Researcher: A tryptophan sits on a helix at this site, near an aspartate and a pair of prolines. The target is an AlpA family phage regulatory protein, possibly one domain of it, and the binder is a nanobody.

The target sequence is: MSEKQSRLLDLKAVELKTSLPKSTIYDWIRTGYFPPSILFGEGKRKIARWLESDIDCWIEKHRMAS

The starting nanobody is: EVQLVESGGGVVQPGGSLRLSCAASGFTISTYWMYWYRQAAGIERELIAAITLYGNIVYVDSVKGRFTISRDNSENTMYLQMNSLRAEDTGLYYCARLDLRKIKGPNTRDYIWGQGTLVTVSS

Predicted structure:
């Protein structure tokens, strides 16, 4: 059976999925604590998307604190 | 010294295959988001594939099903297997590592780049 395809999430979807506000997401990306988005597109019209599987992995890692 | 060195480019006919290598030094490849970009003449570099530190993989639609990104952590090397090559795949192929220290906003990224390896698909 096929595995679940990993979707690309926009910022609003990441905020909803993690319950993190935008400012925290970007602060934590800069420190390496949260997964960075991937930039798609060319030139000046780049858009940021997150791989849902990265977000899921991040959530699991941080919900497994002993 | 952080360094990326691409190799494996060459001239192939349409429908052919090439395997590109990206040898990394000065850092451990499995601890960073790693990317393949390509650049055709007169066009800015475009993302073609990424492998995340969690091992998750993304491809752009134009190469999906034809290209496979992978890494060999024991060799500290990332690969791009390119099958069913087409004329539009001609260009310089770069590997890249994300430079977290230079993320300045939601739509900005800076990378550490290799020098590129040329792929030419022609009959």

Modeller: Every structure and binding effect discussed here is predicted by computation, not measured. Numbering runs sequentially along each chain, without an antibody scheme. Each trial makes one substitution in the template, meaning the best design so far.

Researcher: Rate W33Y in CDR1: does it help, hurt, or make no difference?

Modeller: It is predicted to be neutral, so the template stays. Like tryptophan, tyrosine lies against target P35 and P36 and hydrogen-bonds to target D54. It also reaches target I38, while binder N56 loses its packing with target S53. One aromatic seems to stand in for the other.

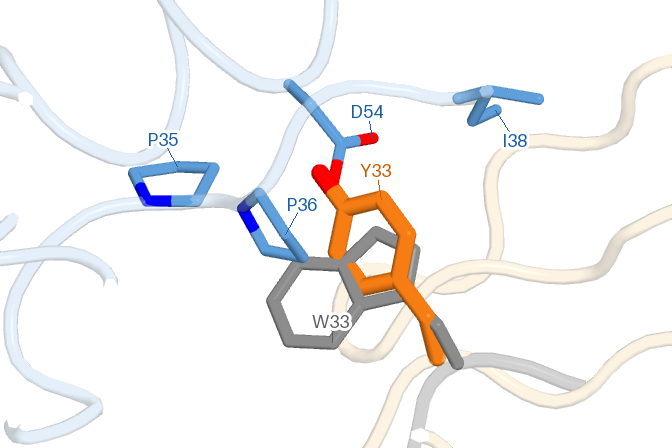
W33Y beside target P35, P36, I38 and D54, with the old side chain gray, the new one orange and target residues blue. Throughout, dashed lines are the polar contacts of just the one model drawn; the description keeps to bonds found in a majority of the models.

Researcher: True or false: W33N makes the nanobody a weaker binder.

Modeller: False, it is predicted to bind more strongly, and it becomes the template. Asparagine keeps target P36 but gives up P35 and the D54 hydrogen bond. Meanwhile binder L100 meets target R30, and the backbone of binder I103 hydrogen-bonds to that arginine. Removing the ring may let CDR3 settle closer.

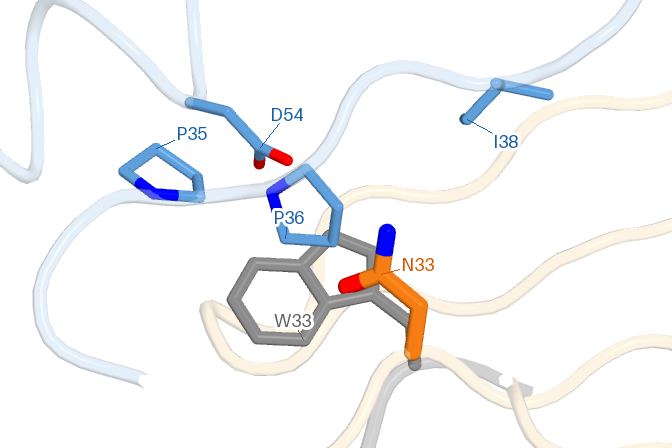
W33N with target P35, P36, I38 and D54.

Researcher: Does the Y54I variant, in CDR2, bind less well than the template?

Modeller: Yes, far less well in the prediction. The tyrosine spreads across target P35, D54, C57 and W58, the helix tryptophan. The isoleucine variant cannot be placed reliably, so its contacts are unknown. A short, branched side chain probably cannot cover what the ring does.

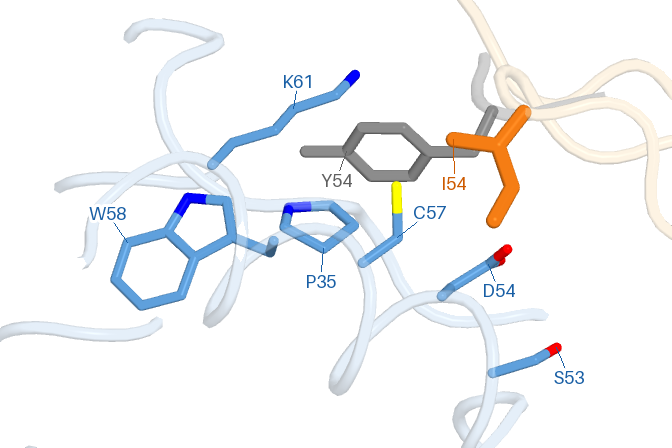
Y54I with target P35, S53, D54, C57, W58 and K61.

Researcher: Does I103V, in CDR3, retain, exceed, or fall short of the template's binding?

Modeller: It is predicted to exceed it, and it is carried forward. Valine keeps the contact with target I29 and the backbone hydrogen bond to R30, and adds target Y26. Binder L100 gains target P36, though binder R109 loses its bond to the target S37 backbone. The smaller hydrophobic group seems to fit this helix better.

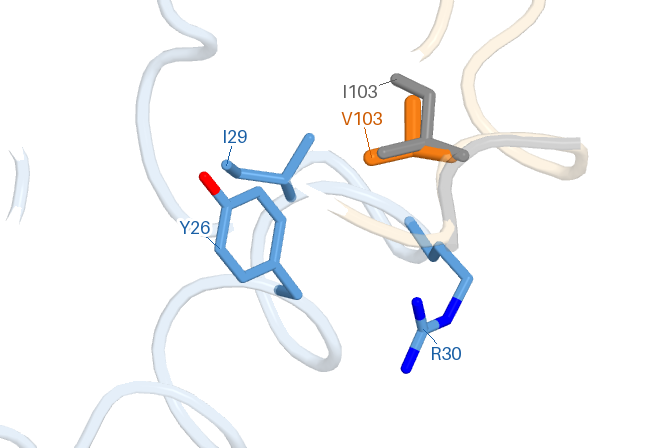
I103V with target Y26, I29 and R30.

Researcher: With N33V, is binding tightened or loosened?

Modeller: Greatly loosened, by the look of the prediction. Both side chains rest against target P36, so the contacts don't explain it. Being small is apparently not enough here, and asparagine's polarity or shape may matter.

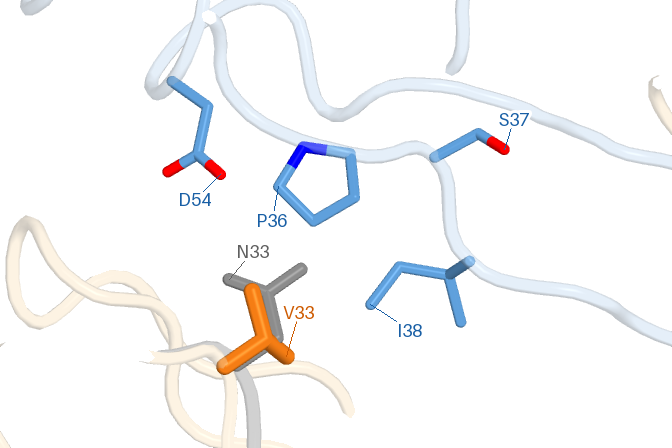
N33V with target P36, S37, I38 and D54.

Researcher: How does A50M in CDR2 rate: helpful, harmful, or neutral?

Modeller: Very harmful to predicted binding. Alanine only grazes target I38, whereas methionine presses against it. Binder N107 gains a hydrogen bond to the target A48 backbone, but binder Y35, N33 and L100 lose target I38, P36 and R30, respectively. The longer side chain may displace its neighbours.

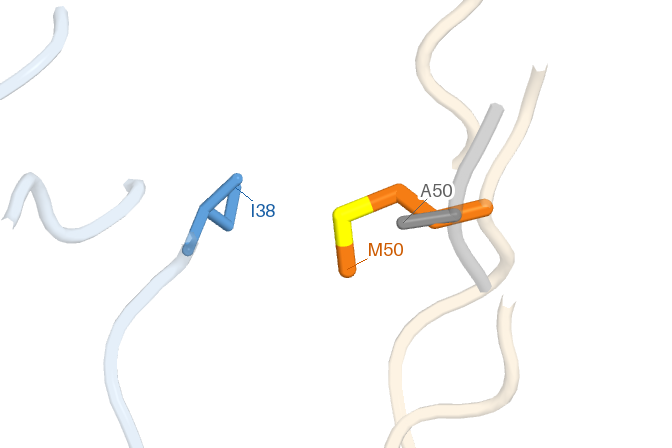
A50M with target I38.

Researcher: True or false: A50L weakens binding.

Modeller: True, modelled binding is weaker, and alanine stays. Leucine also reaches target I38, and binder Y35 again loses it. Binder L47 comes away from target F40, although binder R109 regains its bond to the target S37 backbone. Both larger residues seem to compete with Y35 for the same space.

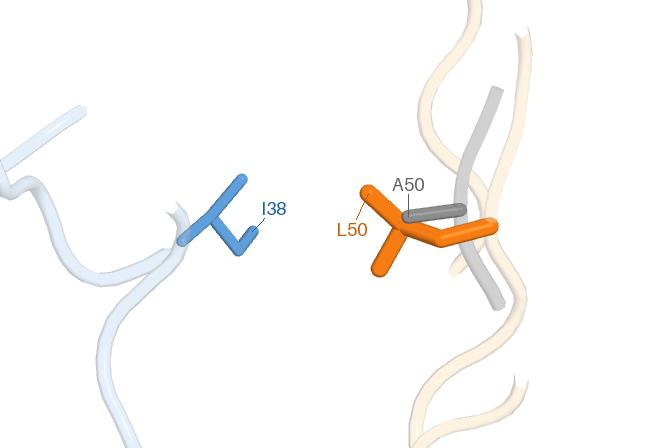
A50L with target I38.

Researcher: Does L53K, also in CDR2, bind less well than the template?

Modeller: Yes, it is predicted to bind less well. Leucine just brushes target P35 and D54, while lysine hydrogen-bonds to the target G32 backbone. The bond from binder R109 to the target S37 backbone returns too. These gains don't explain the decline, though confining a flexible, charged side chain may be costly.

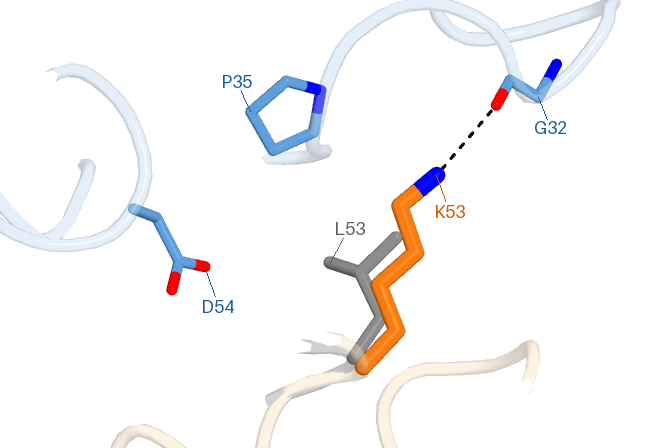
L53K with target G32, P35 and D54.

Researcher: Does L98D, in CDR3, match, exceed, or fall short of the template?

Modeller: It exceeds it in computed binding and becomes the template. Leucine sits against target P36, which aspartate hardly reaches. Binder L100 loses target R30, and binder R109 regains the target S37 backbone bond. That bond also returns in losing variants, so it is a poor explanation alone. This position may prefer something less bulky or more polar.

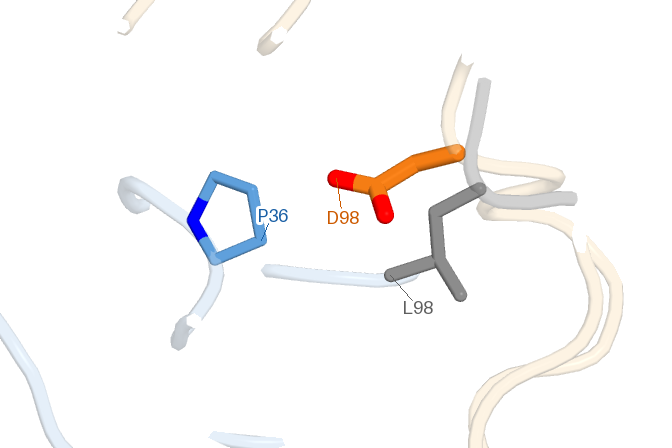
L98D with target P36.

Researcher: Does R101Q, in CDR3, tighten or loosen binding?

Modeller: Seemingly neither, as modelled, so arginine stays. Both side chains only skim target R30, and removing a positive charge near it brings no evident benefit.

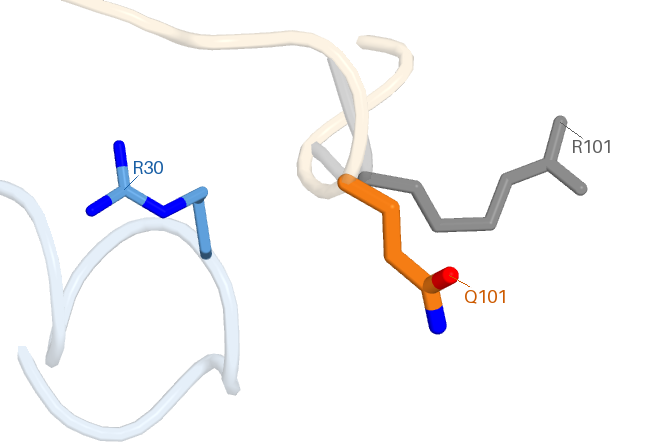
R101Q with target R30.

Researcher: Rate Y54R: helps, hurts, or neutral?

Modeller: It hurts predicted binding badly. Arginine keeps target D54 and C57 but loses P35 and W58, and binder V103 loses target Y26. New hydrogen bonds from binder N33 and E44 to the target backbone at P36 and G43 don't compensate. Taken with isoleucine, this suggests the patch suits an aromatic ring more than a charge opposite to that of target D54.

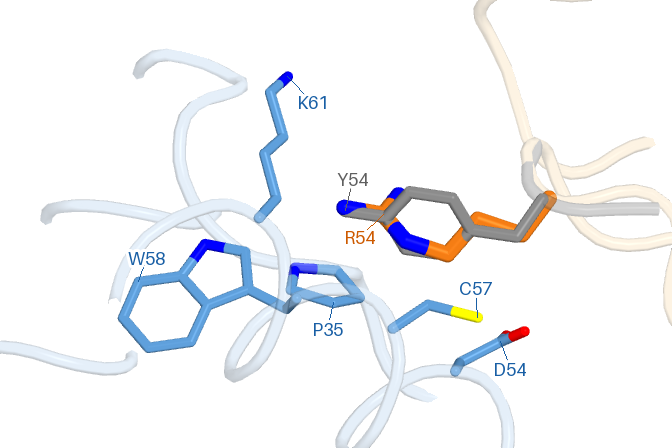
Y54R with target P35, D54, C57, W58 and K61.

Researcher: True or false: R109L, in CDR3, makes a weaker binder.

Modeller: False; predicted binding barely shifts, and the template stands. Leucine drops arginine's hydrogen bonds to the side chain and backbone of target S37 but still meets target L39, as binder Y111 now does. Those bonds look dispensable, or the added packing offsets them.

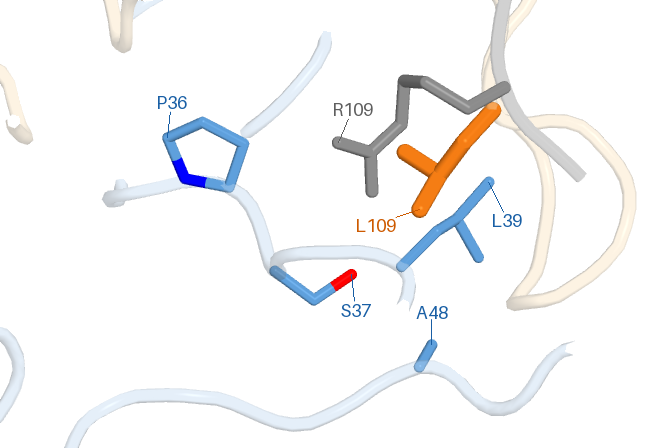
R109L with target P36, S37, L39 and A48.

Researcher: Does the Y59S variant, in CDR2, bind less well?

Modeller: No, it is expected to bind about as well, and tyrosine stays. The backbone of binder Y59 hydrogen-bonds to target Q5, while serine makes no lasting contact with the target. That bond appears to contribute little.

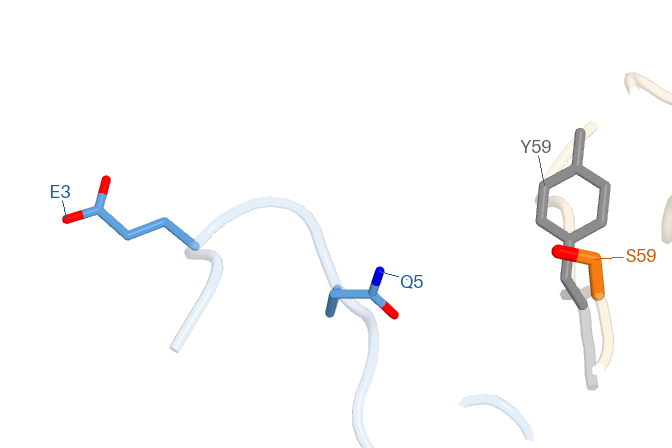
Y59S with target E3 and Q5.

Researcher: Does D98F retain, exceed, or fall short of the template's binding?

Modeller: It falls far short in the prediction. Phenylalanine leans on target P36, which aspartate only grazes. Binder L100 loses that proline and binder R109 loses the target S37 backbone bond, though binder V103 gains packing with target R30. As with leucine, hydrophobic bulk here seems unwelcome, and the ring may crowd L100.

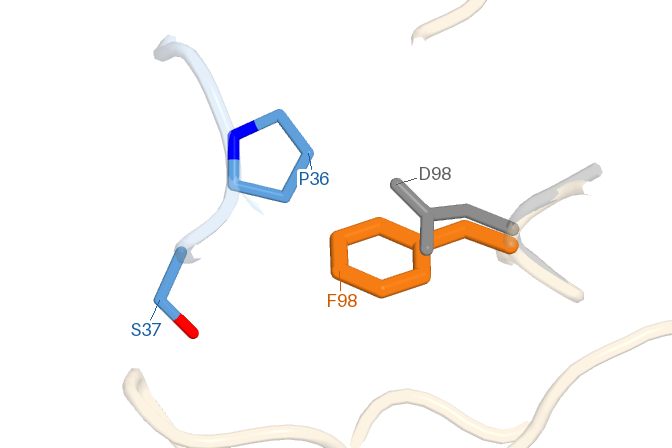
D98F with target P36 and S37.

Researcher: With R109D, is binding tighter or looser?

Modeller: Seemingly neither in the model, so the template is unchanged. Aspartate keeps target L39 and loses the S37 hydrogen bonds. Binder Y35 picks up the target S37 backbone, while binder D98 and L100 meet target P36 and R30. Since even charge reversal is tolerated, the positive charge seems unnecessary.

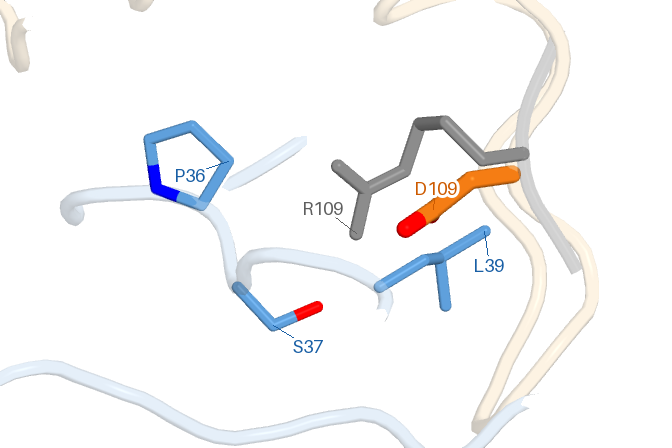
R109D with target P36, S37 and L39.

Researcher: Does Y59Q help, hurt, or come out neutral?

Modeller: Neutral, as computed, and it is not adopted. The backbone hydrogen bond to target Q5 gives way to a glancing contact. This agrees with serine: the position appears permissive.

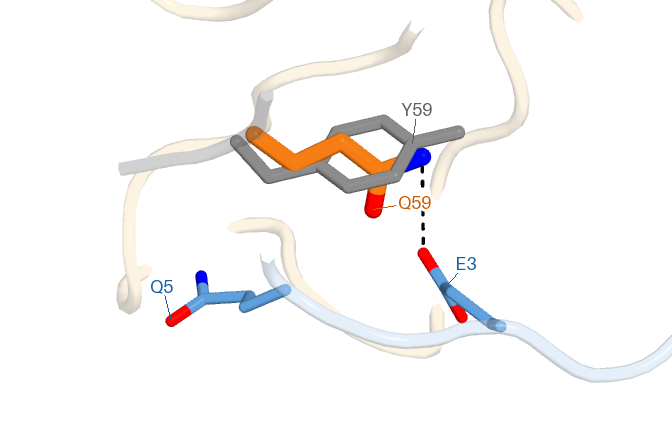
Y59Q with target E3 and Q5.

Researcher: True or false: N33W, restoring the original residue in this template, weakens binding.

Modeller: True, predicted binding becomes much weaker. Where asparagine meets only target P36, tryptophan adds P35 and D54 and hydrogen-bonds to the latter. However, binder Y54 loses target P35. The large ring may gain its contacts at the tyrosine's expense.

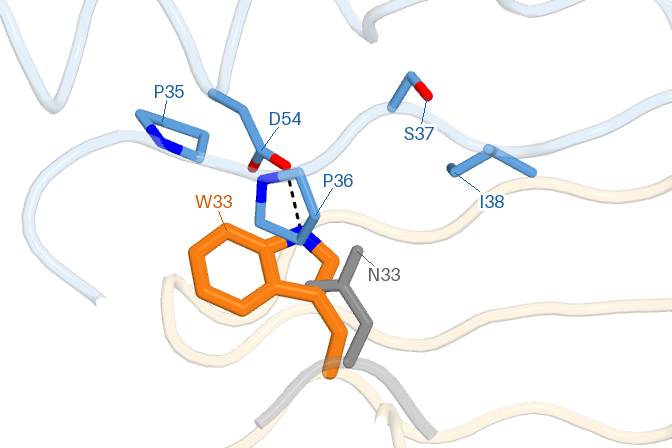
N33W with target P35, P36, S37, I38 and D54.

Researcher: Does K104L, in CDR3, bind less well than the template?

Modeller: No, about as well by prediction, and lysine stays. Either residue scarcely reaches target R30. Binder L100 gains that arginine, binder E44 loses target G43, and binder E46 no longer lies near the like-charged target E42. These shifts may be minor or may cancel.

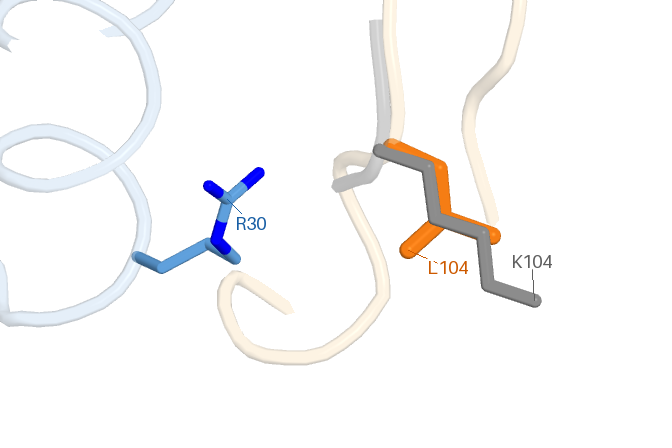
K104L with target R30.

Researcher: Which design is best overall?

Modeller: The one carrying W33N, L98D and I103V. It is predicted to bind far better than the starting nanobody, with a confidently modelled interface.

Its sequence is: EVQLVESGGGVVQPGGSLRLSCAASGFTISTYNMYWYRQAAGIERELIAAITLYGNIVYVDSVKGRFTISRDNSENTMYLQMNSLRAEDTGLYYCARDDLRKVKGPNTRDYIWGQGTLVTVSS

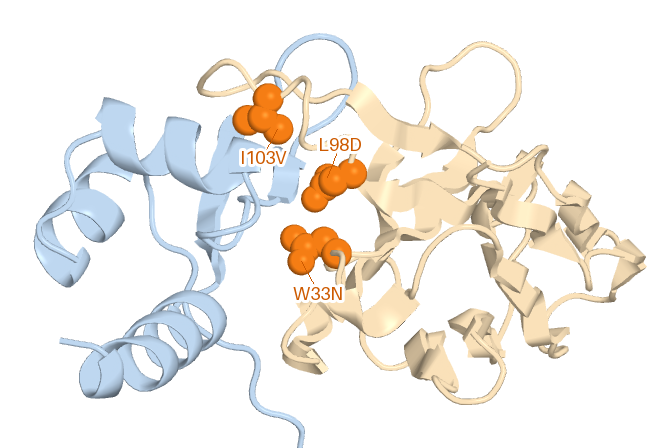
The whole final complex, with the target pale blue, the binder pale orange and the side chains changed by W33N, L98D and I103V as orange spheres.

Researcher: What does this target want from a binder?

Modeller: The predictions favor an aromatic ring at binder position 54, where tyrosine covers target P35, D54, C57 and W58, and a compact valine at 103 against target Y26 and I29. Near target P36 they favor small polar side chains, asparagine at 33 and aspartate at 98. Alanine at 50 seems to leave binder Y35 room to reach target I38.

Around these, binder T52 and N56 hydrogen-bond to target D54, binder L47 and V58 lie against target F40, and binder L100 meets target P36, though no trial tests those positions directly. Binder positions 59, 101, 104 and 109 tolerate the substitutions tried.

The predictions disfavor isoleucine or arginine at binder position 54, larger hydrophobic residues at 50 or 98, tryptophan or valine at 33, and lysine at 53. Above all, they argue against adding bulk to win one contact when a neighbouring residue loses its own.